Editing a nanobody against a bacterial TetR family regulator

The binder covers a largely helical surface of its target, a bacterial TetR family transcriptional regulator, where hydrophobic side chains lie among charged ones. All structures and binding outcomes here are computed, with no measured affinity behind them.

Target sequence: MVRPQEFNTAEVLDKALGLFLRKGFEATSMSDLLAATGLSRSSLYAAFGGKRDLFLAAFDAYRAERTAALNRSLDSRPARAAIEAFFRSIIDTAHGREPSCGCMSTNQAVELAPHDAGIRERIAADFQAIEDAFCRTIARGQAEGSIAPARDARAIARLLVVAFPGFQVMVRAGADPVRLDAALKELLTLLGEVPFRPAV

Starting nanobody sequence: QVQLVESGGGLVQPGGSLRLSCAASGFSIIFFSMNWYRQVPGQGLEWVTSILLDIAILYADSVKGRFTVSRDNPKSTVSLQMNSLKPEDTGVYYCMAERGVNQPEEHWGQGTQVTVSS

Here is the predicted structure of the unmutated complex.
């Protein structure tokens, strides 16, 4: 007979996610996870299966929250400003006092995706969801006049999806924020040189 | 028990500074987007700033450049540094933690009063 669950699953996933984000998958030991979560080895295995299964559960919860946060961020402002704020926020972590842990999706695209089909599928779905969000936002900006209509919204979105992991990796690697600011300026020219004003 | 408690409010002269703190207990904030709102006299609840997980920090145009928000996940705290305060910044400041897609989980603090007056 299996004992009833005696822990908060969300709280366990929060603790595990924090470790995986800081240390990565391979460098995080089961001992680290037991210490951080407060679970016995038997409880952790019974609830989640093992290290990889716990990682996937934490990663999937993170991805869901990140997607919701991304959509809220992009929907809350004029489209051009929303896209700029997204990238500016990444660069601003380079000015912070704390070391950047990066983005879990970007980090795992490098660490595990080359060797794990399940991670690869999740990363592909992640980047597709981000591309779709950018595309929708760019199309909105073109309709409201804050983004120039000359370039195809999907094409711009695909470039942005490629660019943001580049910024994440560069920030994590300690790149000069001045260089990143300059690169962002060039990237944003894809949206037009100045705020577009509709004919109406 | 899940709880958010704001602190650091007070009376300050125009041009002054205050630092608000929001302490979470009973949950980890790592999966939450953390927000500051304010209730301005004579107006509704106004969004001030958000830390959206590890994705973005957003500011209302009225506070951009003057306010800085940060989070300390190990300590489960969020801070709002408010500089160059104006009388228009007067209000009750609320910390709010949110997560979820279909059934969003929201936790609100009790608020802390900020008064900017000469």

Numbering runs sequentially along each chain and follows no antibody scheme. The nanobody engages the target mainly through its loops CDR1, CDR2 and CDR3. Edited residues always belong to the binder, and the residues they touch belong to the target. Each round is compared with the current lead, initially the starting design.

Round 1. Ser28→Lys places a long, positive side chain in CDR1, where serine only grazes target Asp14. The variant is a poorer predicted binder and is dropped. It has no reliably modelled pose, so contacts cannot explain the decline. A nearby acid evidently does not guarantee that lysine will help.

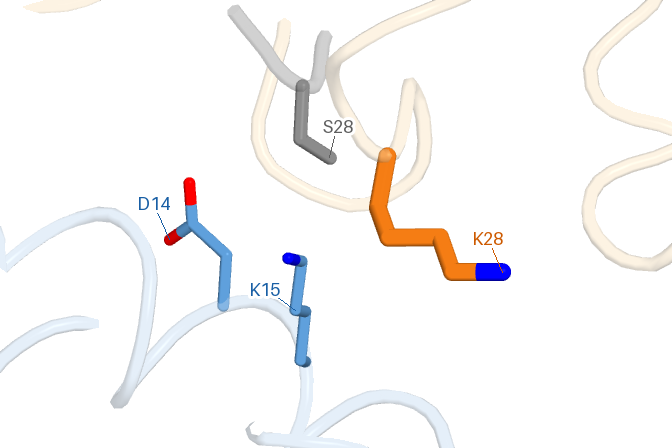
Ser28→Lys beside target Asp14 and Lys15, with the old side chain gray, the new one orange and target residues blue, as in all close-ups. Each close-up shows one of several predicted models, with close polar atoms joined by dashes; the text counts only contacts that most of the models share.

Round 2. Val101→Phe enlarges a CDR3 residue that rests against target Ala64. Predicted binding is essentially unchanged, and valine stays. The ring reaches Glu65 as well as Ala64, while binder Ser33 loses its hydrogen bond to target Arg72. The position seems to accept extra bulk without rewarding it.

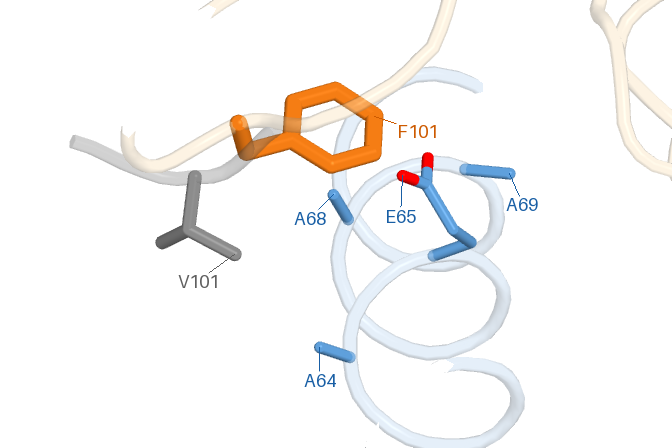
Val101→Phe with target Ala64, Glu65, Ala68 and Ala69.

Round 3. Ile30→His and Phe31→Tyr edit CDR1 together. The isoleucine touches target Asp14, and the phenylalanine lies against Leu13, Asp14, Leu17 and Ala61. The result is a poorer predicted binder, and neither edit is kept. No dependable pose emerges. Both edits add polar atoms near a partly hydrophobic patch, which may be costly, but their effects cannot be separated.

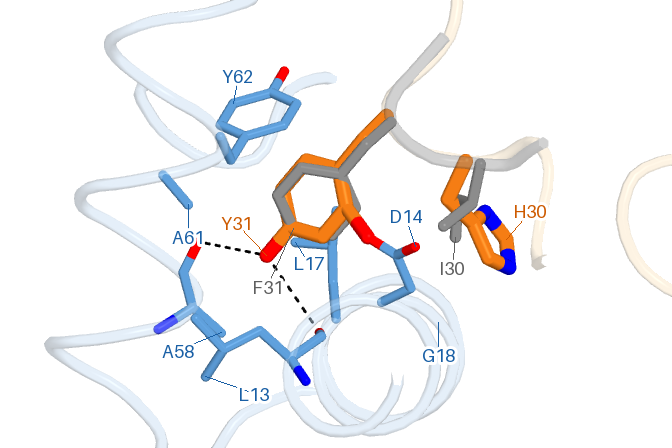
Ile30→His and Phe31→Tyr near target Leu13, Asp14, Leu17 and Ala61.

Round 4. Leu53→Gly removes a CDR2 side chain that packs against target Glu65, Arg66 and Ala69. This yields a poorer predicted binder, so leucine remains. The variant's placement is uncertain. Leucine can cover the carbon-rich stems of charged side chains, and glycine presumably gives up that packing while loosening the loop.

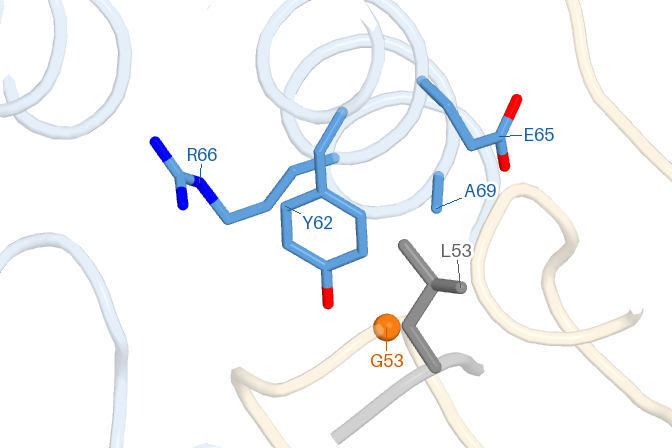
Leu53→Gly with target Tyr62, Glu65, Arg66 and Ala69.

Round 5. Leu53→Trp and Ile57→Leu both fall in CDR2. Leu53 covers target Glu65, Arg66 and Ala69, whereas Ile57 just brushes Ser89. The pair makes a poorer predicted binder and is set aside. Again there is no trustworthy pose. Tryptophan may be too large for the site, although the edit at position 57 could also be responsible.

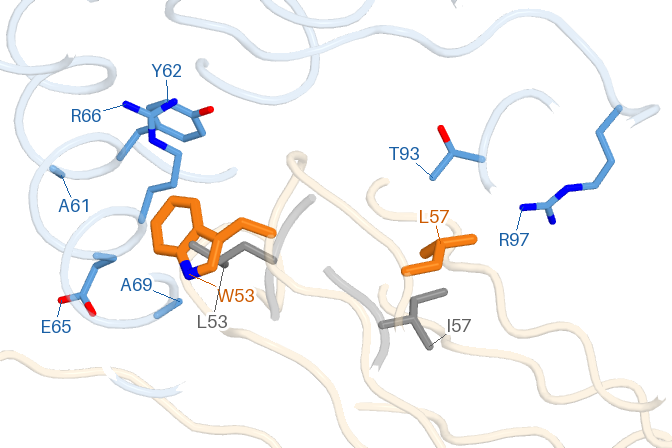
Leu53→Trp and Ile57→Leu with target residues including Tyr62, Glu65, Arg66 and Ala69.

Round 6. Gly100→Leu adds a side chain in CDR3, where glycine makes only faint contact with target Glu65 and Ala68. The variant is a much better predicted binder and becomes the current lead. Leu100 packs against Ala68, and the backbones of binder residues 100 and 101 now hydrogen-bond to Glu65, although binder Ser33 loses its bond to Arg72. Leucine probably both covers exposed helix surface and steadies the loop in a shape suited to the glutamate.

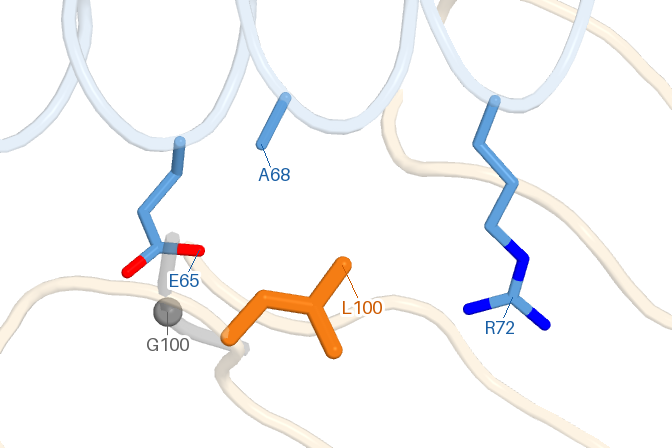
Gly100→Leu with target Glu65, Ala68 and Arg72.

Round 7. Phe32→Tyr in CDR1 accompanies Ala56→Leu in CDR2. The phenylalanine scarcely reaches target Asp14, and the alanine lightly touches Ser73 and Ser89. Together they give a better predicted binder, and both enter the current lead. Tyr32 has no consistent target contact, but Leu56 reaches Phe86. Nearby, binder Leu52 shifts from Ser73 to Ala69, Asp54 adds contacts with Tyr62, and Ile55 loses its backbone bond to Ser89. Hydrophobic packing on Phe86 is a plausible source of the gain, though neither edit is tested alone.

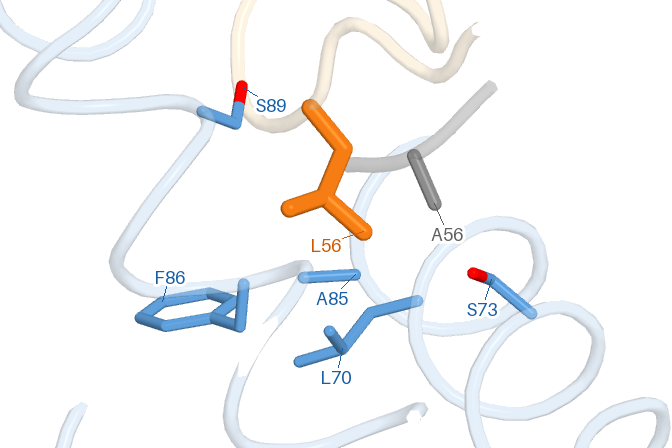
Ala56→Leu with target Leu70, Ser73, Phe86 and Ser89.

Round 8. Leu52→Phe and Asp54→Leu alter CDR2. Leu52 touches target Ala69, while Asp54 packs against Tyr62, hydrogen-bonds to it and forms a salt bridge with Arg66. This combination is a much poorer predicted binder and is discarded. Phe52 touches Ala69 and Ser73, Leu54 meets Leu21, and binder Ile55 loses Arg66 and Phe86. Leucine cannot reproduce the aspartate's polar bonds, a likely cost, but the larger ring at 52 may also displace the loop.

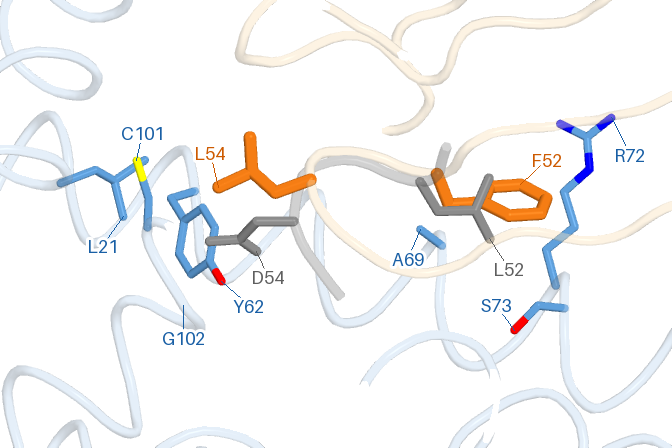
Leu52→Phe and Asp54→Leu with target Leu21, Tyr62, Ala69 and Ser73.

Round 9. Leu52→Arg and Leu56→Phe replace the CDR2 leucines that touch target Ala69 and Phe86, respectively. A poorer predicted binder results, and both leucines stay. Arg52 lies against Arg72 and hydrogen-bonds to Ser73, while Phe56 spreads over Leu70, Ser73, Leu74, Ala85 and Phe86. However, binder Asp54 loses its Arg66 salt bridge and part of its hold on Tyr62. Local gains may come at a neighbour's expense, and two adjacent arginines may repel.

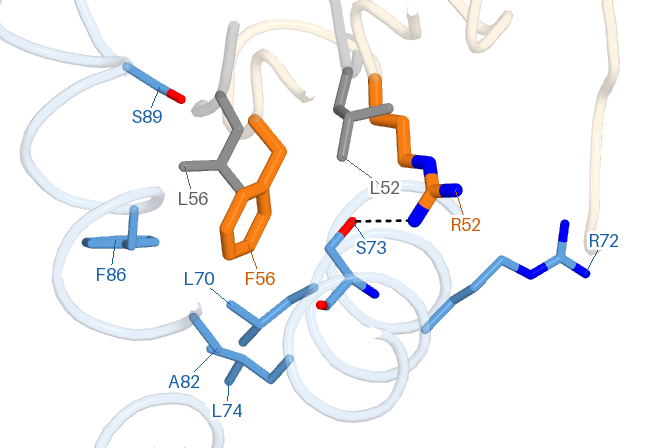
Leu52→Arg and Leu56→Phe with target Leu70, Arg72, Ser73, Leu74 and Phe86.

Round 10. Phe31→Met in CDR1 is paired with Ile55→Phe in CDR2. In the current lead, Phe31 contacts target Leu13, Asp14, Leu17, Ala61 and Tyr62, and Ile55 contacts Arg66 and Phe86. The new design is a better predicted binder and takes over as the current lead. Met31 keeps all those partners except Leu13, and Phe55 lies across Arg66, Ala69 and Leu70. Binder Asn102 gains packing on Ala61 and a hydrogen bond to Glu65, while Asp54 gives up its salt bridge and its backbone bond to Tyr62. Flexible methionine and a flat ring may seat the loops better, but the credit cannot be divided.

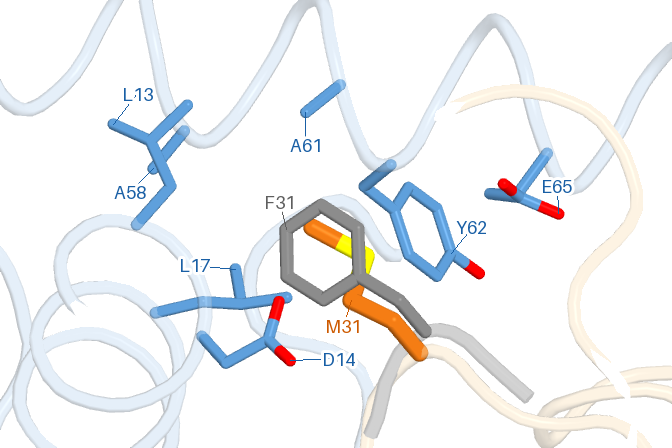
Phe31→Met with target Leu13, Asp14, Leu17, Ala61 and Tyr62.

Round 11. Leu56→Arg changes a CDR2 residue now touching target Phe86 and Ser89, and Arg99→Tyr changes a CDR3 residue that forms salt bridges with Asp14 and Glu65. The variant is a much poorer predicted binder and is not kept. Its pose cannot be modelled with confidence. Either edit could be costly, since one brings charge to a hydrophobic spot and the other removes the positive partner of two acids.

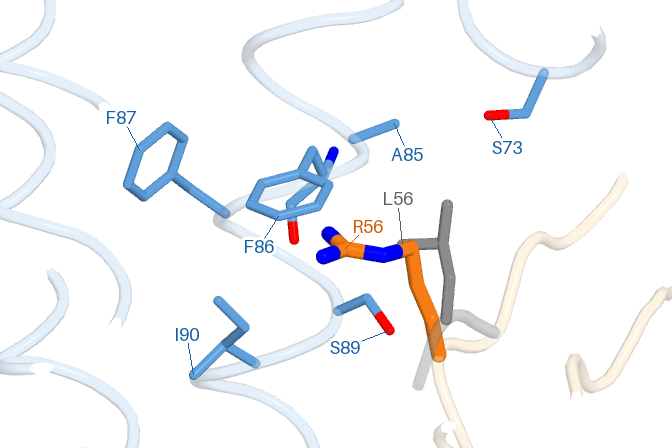
Leu56→Arg near target Ala85, Phe86 and Ser89, with the variant laid onto the earlier design's pose.

Round 12. Leu56→Ile and Tyr59→Arg lie in CDR2, where the leucine touches target Phe86 and Ser89 and the tyrosine has no lasting contact. They produce a poorer predicted binder, leaving the current lead in place. Ile56 contacts Leu70, Ser73 and Phe86, and Arg59 forms a salt bridge with Asp92. Meanwhile, binder Phe55 leaves Ala69 and Leu70, Asp54 loses its Tyr62 bond, and binder Asp72 approaches the like-charged target Glu98. These costs apparently outweigh the new salt bridge.

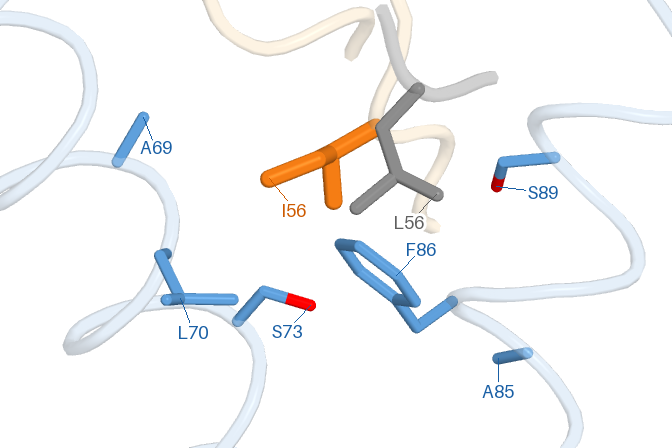
Leu56→Ile with target Leu70, Ser73, Phe86 and Ser89.

Round 13. Leu53→Asp puts a negative charge where CDR2 now packs against target Tyr62, Glu65 and Arg66. This single edit makes a much poorer predicted binder and is rejected. Asp53 forms a salt bridge with Arg66 but no longer packs on Tyr62 or Glu65. Binder Asp54 loses its Tyr62 bond, and Phe55 moves from Ala69 and Leu70 to Ile90 and Cys103. Taken with the glycine and tryptophan variants, this suggests that the site prefers a medium-sized hydrophobic residue.

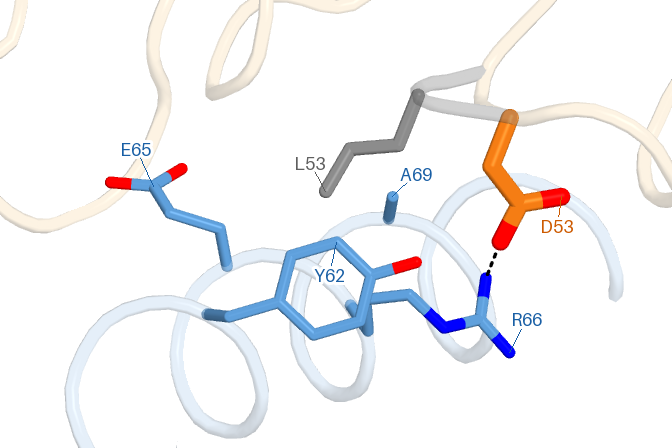
Leu53→Asp with target Tyr62, Glu65, Arg66 and Ala69.

Round 14. Ile30→Thr shrinks a CDR1 residue touching target Asp14, Leu17 and Leu21, while Leu56→Phe enlarges the CDR2 residue on Phe86 and Ser89. The outcome is a poorer predicted binder, and neither edit carries forward. Thr30 retains only Leu17. Phe56 packs on Ala69, Leu70 and Phe86, and binder Phe55 loses the first two of these. The adjacent rings may compete for one surface, and threonine's reduced coverage may add to the cost.

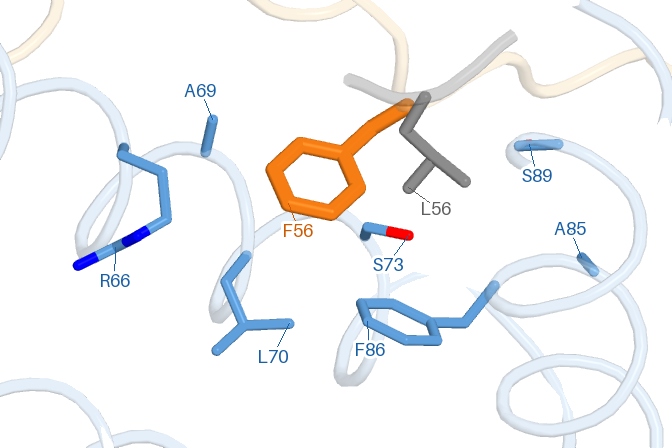
Leu56→Phe with target Ala69, Leu70, Phe86 and Ser89.

Round 15. Asp54→Gly removes a CDR2 side chain from a position that hydrogen-bonds to target Tyr62 and the Gly102 backbone. Leu100→Ser shortens the CDR3 residue that covers Ala68, Ala69 and Arg72 and bonds through its backbone to Glu65. This design is a much poorer predicted binder, so both edits are dropped. Gly54 makes no stable contact. Ser100 keeps the Glu65 bond and adds one to Arg72, but loses the packing. That new bond seemingly cannot offset the combined losses.

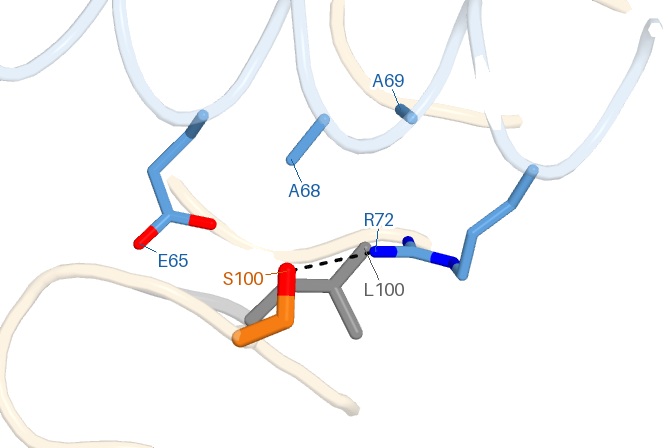
Leu100→Ser with target Glu65, Ala68, Ala69 and Arg72.

Round 16. Ile30→Trp enlarges the CDR1 residue on target Asp14, Leu17 and Leu21, and Asp54→Glu lengthens the CDR2 residue bonded to Tyr62 and Gly102. The variant is neither a better nor a poorer predicted binder, and the current lead stands. Trp30 packs on Asp14, Gly18, Leu21, Arg22 and Cys101, with a backbone bond to Asp14. Glu54 merely skims Gly102, and binder Phe55 loses Arg66, Ala69 and Leu70. Gains in CDR1 may cancel losses in CDR2.

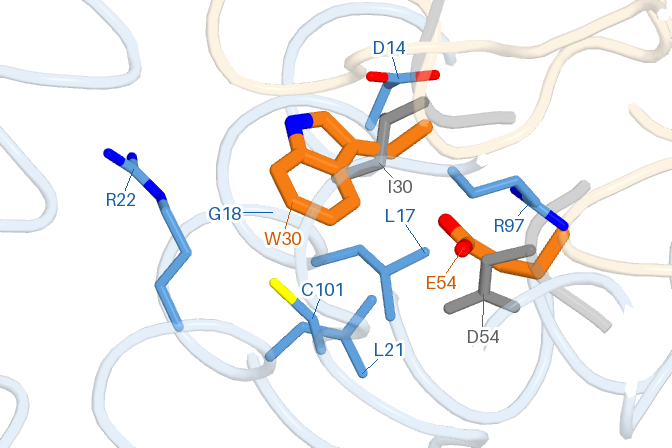
Ile30→Trp and Asp54→Glu with target Asp14, Gly18, Leu21, Arg22 and Cys101.

The best design overall comes from round 10 and carries Phe31→Met, Phe32→Tyr, Ile55→Phe, Ala56→Leu and Gly100→Leu. It is a much better predicted binder than the start, with a confidently modelled interface.

Final nanobody sequence: QVQLVESGGGLVQPGGSLRLSCAASGFSIIMYSMNWYRQVPGQGLEWVTSILLDFLILYADSVKGRFTVSRDNPKSTVSLQMNSLKPEDTGVYYCMAERLVNQPEEHWGQGTQVTVSS

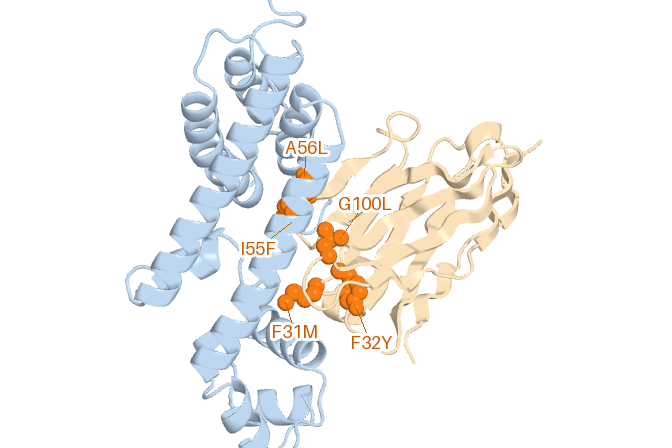
The whole final complex, with the target pale blue, the binder pale orange and the side chains that differ from the start as orange spheres.

The predictions favor hydrophobic cover along the target helix from Ala61 to Arg72. The clearest evidence comes from single edits, which support leucine at binder position 100, over Ala68, and at 53, over Tyr62, Glu65 and Arg66. Paired edits suggest Phe55 across Arg66, Ala69 and Leu70, flanked by leucines at 52 on Ala69 and at 56 on Phe86. In CDR1, hydrophobic residues at 30 and 31 suit the patch around target Leu17.

The favored design also meets the target's polar groups. Binder Arg99 pairs with Asp14 and Glu65, binder Glu98 pairs with Arg72, and the backbone of binder residues 100 to 102 bonds to Glu65. Binder Asp54 reaches Tyr62 and Gly102, though its contribution is never isolated.

The predictions argue against glycine or aspartate at 53 and lysine at 28, and more tentatively against added bulk or charge at 52 and 56 or removing the acid at 54. A new salt bridge or broader contact is not expected to help when it pulls neighbouring residues off the target.